# Editing a minibinder against a bacterial replication protein

The target, a bacterial replication protein or possibly one domain of it: MTGGFPELLAHPGVDEVCELQARFGIMAFHGGNLERTTDVIAGEVAARTGASLYAVIQHAPLREHVPSITIRPEHSASLREFFEHVHTVIAVHGYGRETQFWNVLLGGRNRQLAGHLAGHLRAALPDAFGVVDDLDEIPRGLRGLHEDNPVNLPSNTGVQLELPPTIRWNKEARNWSDHEGTPRAPQVDTLIDALVGAVDTWPDR

The starting 76-residue minibinder: QEFNFSALNEFDSFEDVKFRATEFFEDMEHDDEGGSSDVLRILSSVKSKEEIKKAIKSDPLFRRLMLLFVDFDKKP

Modelled complex:
């Protein structure tokens, strides 16, 4: 595919989801077959907390990467309305780097929200998982600090949540949690519960 | 790092190893610091477990990434 975000949204294999609720928003721009499980996590956190939801879901076999910093609110009426509505966001992403294979990374410009999320995640996740909210310890490409990154467009900016393969993979099923009928791994439920708790206790949500 | 070839016996067949590894690395492909695209290319070309073992022995990147795939049990 040779286009940007508008061209992606025009593909018949892509669903754009926008559900306006609270001023706190949960996003997954790379959902479905691209960064697997991320749209399911975003949707469940939004549903359980009353947060607004924006998700782009690519259905198999489609797997097109549109870089976050190229996505603009004017590319979609739904996206523009979403950003006019929310003031704080979490962007749910997946990543895979061998040096950070067990680490949940908390980027984005809202460092108070990042610290709040880190506290909840550290309390809930098994000890095997690291939680990294120190930007200097996050690989530069995953820090989510660019001013054009959608995570930073709301007035209070947000957190870029980068989920490692070890959270999202169901080892017993040998496939990605909630991907094409695959059962969800227990650690995904733990992650969702912690995120729900964090959003529910965030002031001004 | 050393690859424990007995880990491949935990899969039902060659096709199972190839399918599961392919599914695993496709998620990582767009954030390709570690060479997931190269691993996927090798996986698409192999025709047997013997060819997977040969690639593990001869390609350090393929070995490292296959180790990550089969061996993340070490961190429960």
């Amino acid at each position: 595919m040779t286009g940007g975000f508008p061209e992606l949204l025009a593909h018949p294999g892509v669903d754009e989801v926008c559900e306006l609720q609270a001023r706190f928003g949960i996003m997954a721009f790379h959902g479905g077959n691209l960064e697997r499980t991320t749209d399911v996590i975003a949707g469940e956190v939004a549903a359980r907390t009353g947060a607004s939801l924006y998700a782009v879901i690519q259905h198999a076999p489609l797997r097109e990467h549109v870089p976050s910093i190229t996505i603009r609110p004017e590319h979609s009426a739904s996206l523009r309305e979403f950003f006019e509505h929310v003031h704080t966001v979490i962007a749910v992403h997946g990543y895979g780097r061998e040096t950070q294979f067990w680490n949940v990374l908390l980027g984005g410009r809202n460092r108070q929200l990042a610290g709040h999320l880190a506290g909840h995640l550290r309390a809930a996740l098994p000890d095997a998982f690291g939680v990294v909210d120190d930007l200097d310890e996050i690989p530069r490409g995953l820090r989510g600090l660019h001013e054009d990154n959608p995570v930073n467009l709301p007035s209070n900016t947000g957190v870029q949540l980068e989920l490692p393969p070890t959270i999202r993979w169901n080892k017993e099923a040998r496939n990605w949690s909630d991907h094409e009928g695959t059962p969800r791994a227990p650690q995904v439920d733990t992650l969702i519960d912690a995120l729900v708790g964090a959003v529910d206790t965030w002031p001004d949500r | 790092q050393e690859f424990n070839f007995s880990a491949l016996n935990e899969f039902d067949s060659f096709e199972d190893v190839k399918f599961r590894a392919t599914e695993f690395f496709e998620d990582m492909e767009h954030d390709d610091e570690g060479g997931s695209s190269d691993v996927l290319r090798i996986l698409s070309s192999v025709k047997s477990k013997e060819e997977i073992k040969k690639a593990i022995k001869s390609d350090p990147l393929f070995r490292r990434l296959m180790l990550l795939f089969v061996d993340f049990d070490k961190k429960p």

The target site combined aromatic side chains (Phe101, Trp102, Trp169, Trp176) with arginines (Arg36, Arg63, Arg97, Arg168, Arg174) and the acidic Glu35 and Glu98, mostly in loops. The binder met it chiefly with its second and fifth helices.

All structures were modelled, and every effect on binding was a computed judgment of the predicted interface rather than a measurement.

## Trial 1: Glu10→Asp + Arg20→Gln + Glu23→Asp

Glu10→Asp + Arg20→Gln + Glu23→Asp was predicted to diminish binding relative to the starting design. Originally, binder Glu10 in the first helix and Arg20 in the second made backbone hydrogen bonds with target Arg174, while binder Glu23 formed a salt bridge with target Arg36. The variant could not be placed reliably on the target, so no single edit could be blamed.

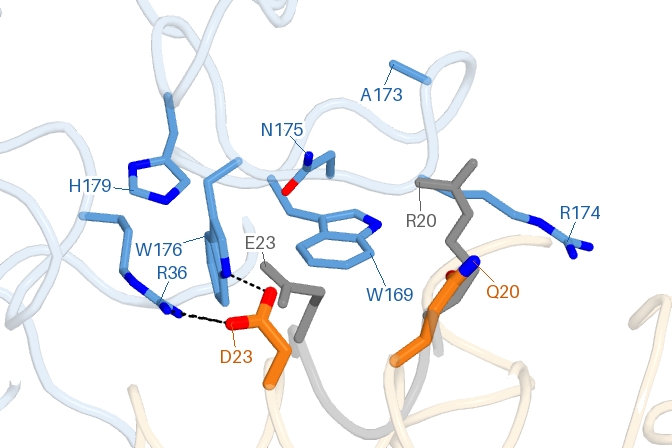
Glu23→Asp and Arg20→Gln near target Arg36, Trp169, Arg174 and Trp176, with old side chains gray, new ones orange and target residues blue. Each close-up shows one of several predicted models, with close polar atoms joined by dashes; the discussion ignores those that don't recur across predictions.

## Trial 2: Asp73→Asn

Asp73→Asn was predicted to boost binding greatly. In the binder's fifth helix, the aspartate had only grazed target Lys171. Asparagine hydrogen-bonded to target Trp169, rested against Arg174 and made a backbone hydrogen bond with it.

The two side chains are similar in size, but the amide is neutral and can donate hydrogen bonds as well as accept them. That probably let it settle beside the tryptophan at a lower cost in shed water. This became the best design so far.

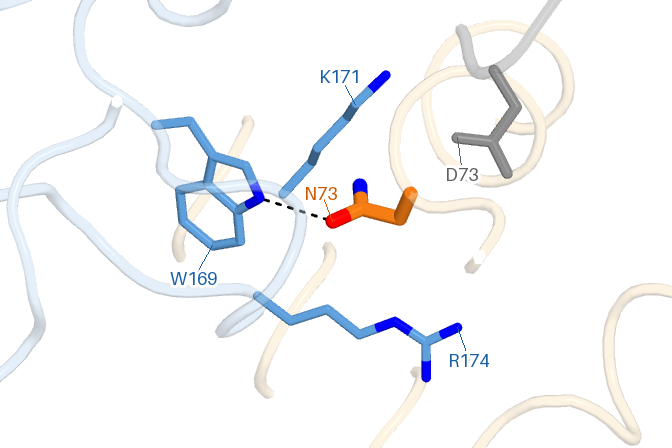
Asp73→Asn with target Trp169, Lys171 and Arg174, the old binder overlaid on the new pose.

## Trial 3: Glu23→Ser + Glu33→Val + Gly34→Asp

Added to Asn73, Glu23→Ser + Glu33→Val + Gly34→Asp was expected to help binding. Binder position 23 gave up its salt bridge to target Arg36, but serine hydrogen-bonded to target Trp176 and restored backbone hydrogen bonds with both residues, which had disappeared in the previous trial.

In the loop after the second helix, binder Val33 stayed against target Arg97, without the glutamate's salt bridge or its hydrogen bonds to target Arg140 and Gly141. Binder Asp34 reached the backbone of target Glu98, where glycine had made no lasting contact, though this brought like charges together. The new hydrogen bonds may have outweighed the losses, but the credit could not be divided. All three edits were carried forward.

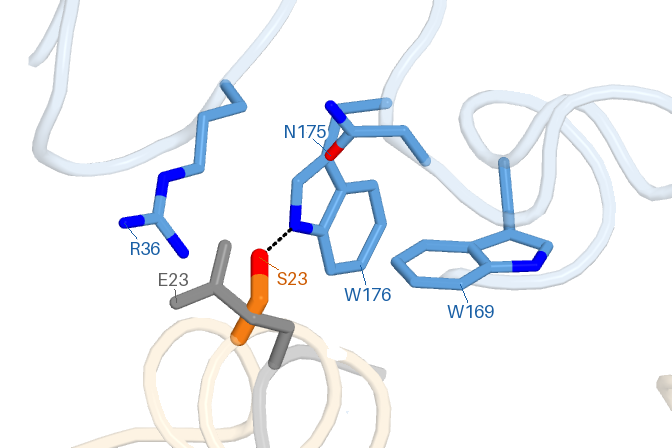
Glu23→Ser among target Arg36, Trp169, Asn175 and Trp176.

## Trial 4: Phe11→Trp + Arg20→Gln

A further boost in binding was predicted for Phe11→Trp + Arg20→Gln. Binder loop residue 11 still lay against target Arg174, now with a broader ring. Binder Gln20 lost the arginine's hydrogen bond to the backbone of Arg174, but stayed beside it and also touched target Trp169, as did binder Phe69.

Tryptophan often pairs well with arginine, and removing a positive charge near target Arg174 may also have helped. Both edits joined the best design so far.

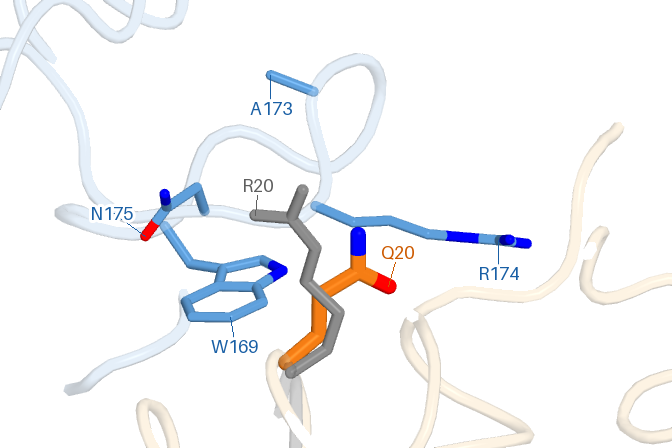
Arg20→Gln beside target Trp169, Ala173, Arg174 and Asn175.

## Trial 5: Asp16→Ile + Leu68→Arg

Asp16→Ile + Leu68→Arg was expected to hurt binding. Binder position 16, in the second helix, had no persistent target contact either way. In the fifth helix, binder Leu68 had leaned on target Glu98 and Phe101; arginine did the same and added a hydrogen bond to the Glu98 backbone. The contacts did not explain the setback, and the pair was dropped.

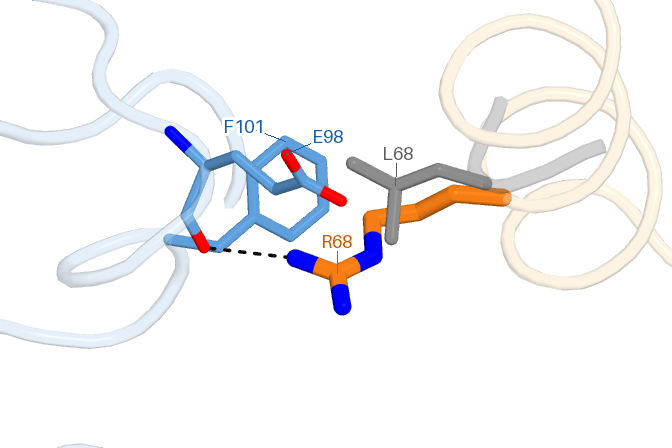
Leu68→Arg next to target Glu98 and Phe101.

## Trial 6: Gln20→Asp

On its own, Gln20→Asp was predicted to diminish binding sharply. The binder's glutamine had rested against target Trp169 and Arg174, whereas the aspartate variant had no dependable bound pose. Both arginine and glutamine had been long enough to lie along this surface, so a short, strongly hydrated carboxylate was probably a poor fit despite the nearby positive charge. Gln20 stayed.

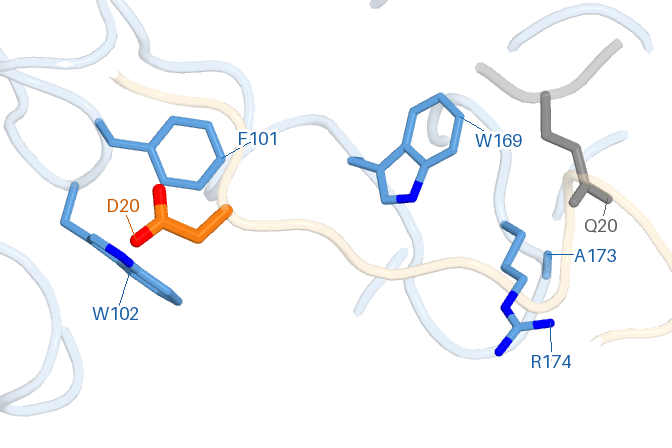
Gln20→Asp overlaid on the earlier design's pose, with target Phe101, Trp102, Trp169 and Arg174.

## Trial 7: Asp31→Gln + Leu68→Arg

Binding was predicted to diminish with Asp31→Gln + Leu68→Arg. In the second helix, binder position 31 traded its salt bridge with target Arg97 for contact with Tyr95 and hydrogen bonds to the backbone of Gly94 and Gly96. Binder Arg68 again bonded to the backbone of target Glu98, while binder Phe72 lost its contact with target Phe101 and its backbone hydrogen bond with Lys171. Either edit could have been responsible, and neither was kept.

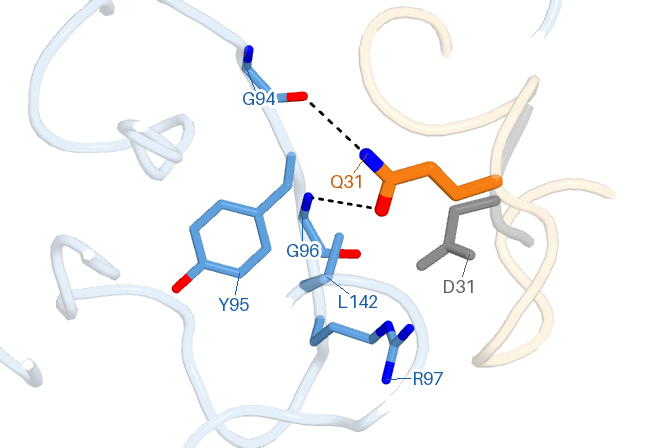
Asp31→Gln near target Gly94, Tyr95, Gly96 and Arg97.

## Trial 8: Glu2→Pro + Phe19→Ala + Leu68→Arg

Glu2→Pro + Phe19→Ala + Leu68→Arg was expected to hurt binding. Binder position 2 was off the interface, and Phe19 in the second helix had merely brushed target Asn175, a contact alanine lacked. Binder Arg68 this time added a salt bridge with target Glu98, which was not enough. Losing the phenylalanine might have loosened the binder's own fold, though the interface contacts could not show that. The set was discarded.

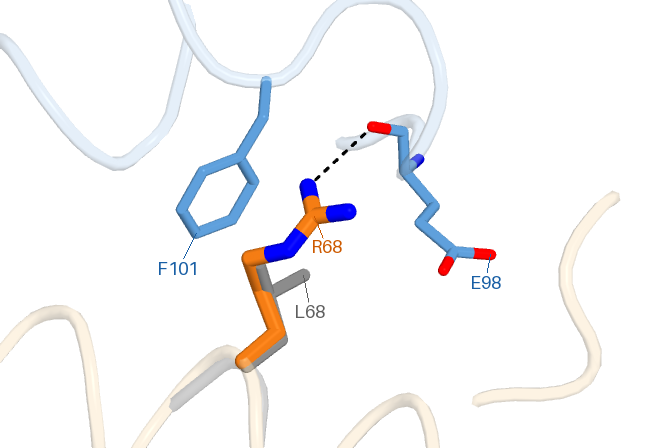
Leu68→Arg with target Glu98 and Phe101.

## Trial 9: Asp31→Gln

Asp31→Gln alone was predicted to leave binding essentially unchanged. The binder's glutamine lay against target Tyr95 instead of pairing with Arg97, and binder Leu65 and Leu68 slipped away from target Glu98. The salt bridge thus appeared replaceable, and the comparison pointed to Leu68→Arg as the liability in trial 7. With nothing gained, Asp31 remained.

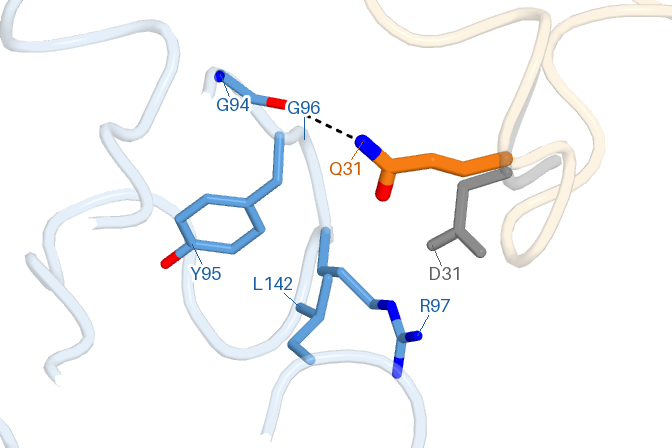
Asp31→Gln beside target Tyr95, Arg97 and Leu142.

## Trial 10: Glu10→Asp + Asp71→Leu

For Glu10→Asp + Asp71→Leu, the expectation was that binding would be hurt. Binder Glu10 no longer had a regular partner by this stage, and aspartate gained a salt bridge with target Arg174. Position 71, in the binder's fifth helix, made no sustained contact before or after. Binder Leu65 and Leu68 left target Glu98, but that had come without a net penalty in trial 9, so the cause was unclear. The pair was set aside.

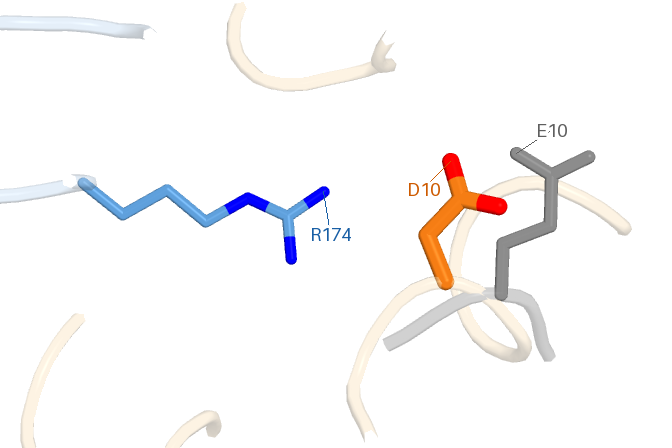
Glu10→Asp with target Arg174.

## Trial 11: Ser23→Asp + Val33→Glu

Ser23→Asp + Val33→Glu was expected to hurt binding badly. Binder Asp23 formed a salt bridge with target Arg36 but lost serine's hydrogen bond to Trp176 and the backbone bonds with both residues. Binder Glu33 did not recover its earlier contacts, or even keep valine's contact with target Arg97. The close fit around the serine may have been worth more than an ion pair, although the edits were not separated. Ser23 and Val33 were retained.

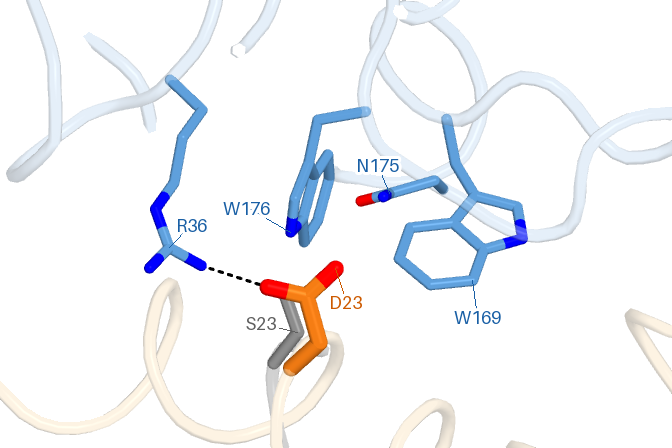
Ser23→Asp among target Arg36, Trp169, Asn175 and Trp176.

## Trial 12: Phe72→Met

Phe72→Met was predicted to diminish binding. From the binder's fifth helix, phenylalanine had touched target Phe101, Trp102, Thr166, Trp169 and Lys171, and made a backbone hydrogen bond with Lys171. Methionine kept only the contacts with Phe101 and Trp169. A thin, flexible side chain apparently could not fill this aromatic pocket as a flat ring did, so Phe72 stayed.

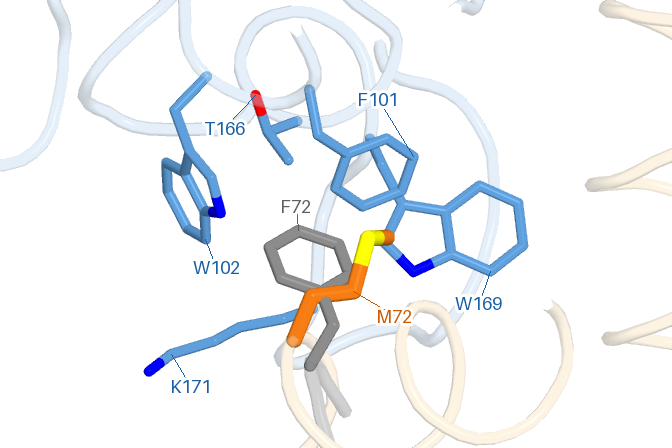
Phe72→Met with target Phe101, Trp102, Thr166, Trp169 and Lys171.

## Trial 13: Glu26→Gln + Asp31→Asn

Swapping acids for amides with Glu26→Gln + Asp31→Asn was expected to hurt binding. In the second helix, binder Gln26 still touched target Arg63 but lost the backbone hydrogen bond there and the salt bridge with Arg36. Binder Asn31 gave up target Arg97 and only skimmed Tyr95 and Leu142. Since glutamine had been tolerated at 31, the charge at 26 was a plausible cause, though asparagine might also have been too short. Both acids were kept.

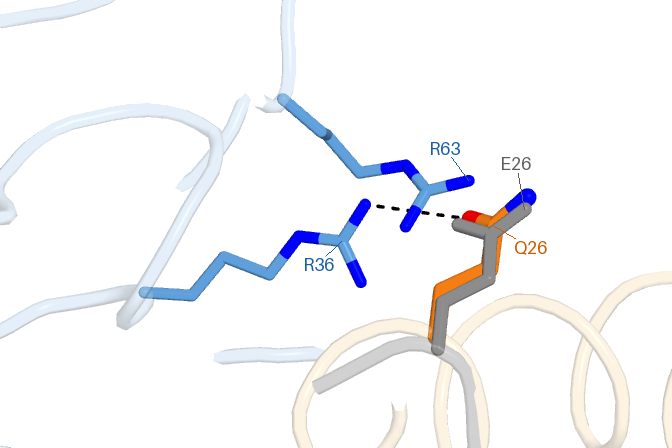
Glu26→Gln near target Arg36 and Arg63.

## Trial 14: Phe5→Tyr + Asp31→Gln + Leu68→Arg

The prediction for Phe5→Tyr + Asp31→Gln + Leu68→Arg was diminished binding. Binder loop position 5 stayed clear of the target, and Gln31 again exchanged target Arg97 for Tyr95 and the Gly94 backbone. Binder Arg68 formed a salt bridge and a backbone hydrogen bond with target Glu98, while binder Phe72 lost touch with target Phe101.

Every variant carrying Arg68 had fared worse, suggesting that leucine suited the edge of the target's Phe101 ring better than a charged group did. These edits were not adopted.

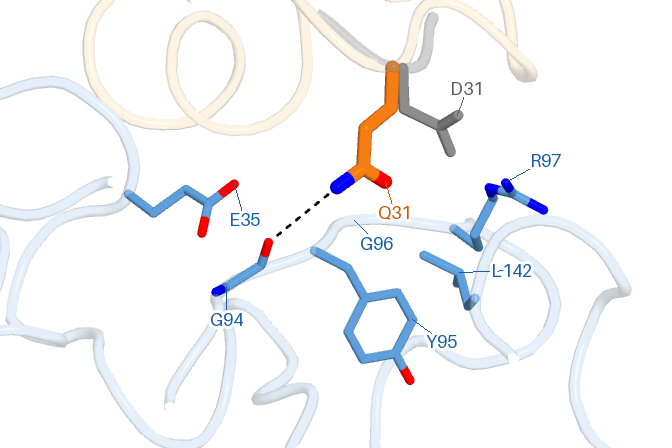
Asp31→Gln near target Glu35, Gly94, Tyr95 and Arg97.

## Trial 15: Val33→Ala + Leu65→Asp

Val33→Ala + Leu65→Asp was predicted to diminish binding severely. Binder Ala33 lost valine's contact with target Arg97. In the fifth helix, binder Leu65 had rested against target Glu98, and aspartate put a like charge there instead. Binder Phe24 also lost contact with target Pro165 and Trp176, and binder Asp34 lost its bond to the Glu98 backbone. Repulsion plausibly disturbed the fit, though the alanine may have contributed. Neither edit was kept.

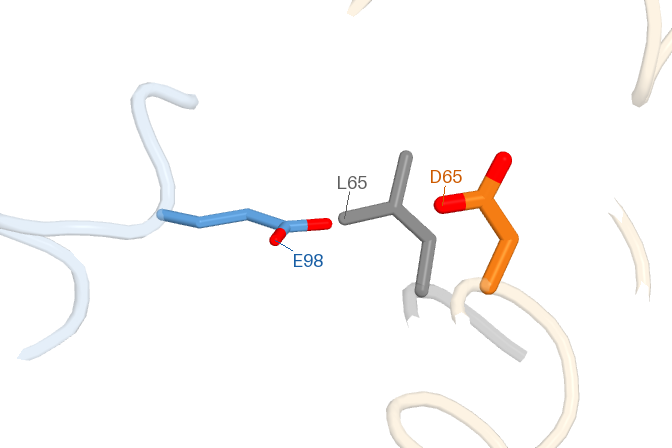
Leu65→Asp beside target Glu98.

## The final design

The overall best came from trial 4 and carried Phe11→Trp + Arg20→Gln + Glu23→Ser + Glu33→Val + Gly34→Asp + Asp73→Asn. It was predicted to bind far better than the starting design, with a confidently modelled interface.

Its sequence: QEFNFSALNEWDSFEDVKFQATSFFEDMEHDDVDGSSDVLRILSSVKSKEEIKKAIKSDPLFRRLMLLFVDFNKKP

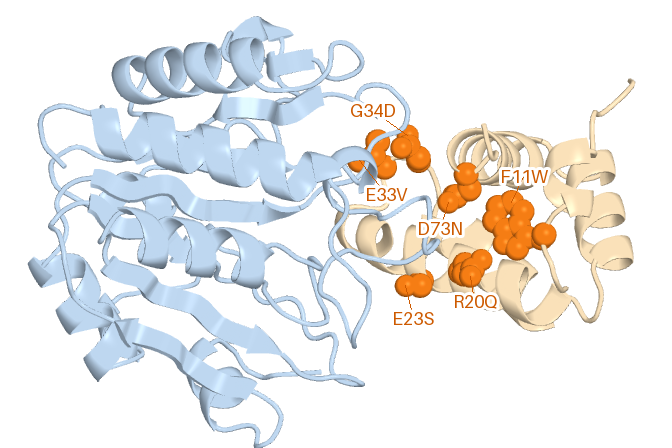
The whole final complex, with the target pale blue, the binder pale orange and side chains that differ from the start as orange spheres.

## What this target wants from a binder

The predictions favored covering the target's aromatic patch around Phe101 and Trp169 with binder Phe72 and Leu68, alongside Phe24, which was never edited. Near target Trp169 and Arg174, they favored neutral amides: Asn73, the clearest single gain, and Gln20, which arrived together with Trp11. A small hydrogen-bonding serine at binder position 23 was favored beside target Trp176, as part of a set with Val33 and Asp34.

Acids had a place facing target Arg36 and Arg168, at binder Glu26 and the untested Asp27, while position 31 accepted aspartate or glutamine.

The predictions argued against aspartate at binder positions 20 and 73, methionine at 72 and arginine at 68. Less certainly, because other edits came along, they also disfavored aspartate at 23 and 65. Several variants gained a salt bridge and still lost predicted binding, so a nearby opposite charge on this target was not reason enough to add a charged side chain.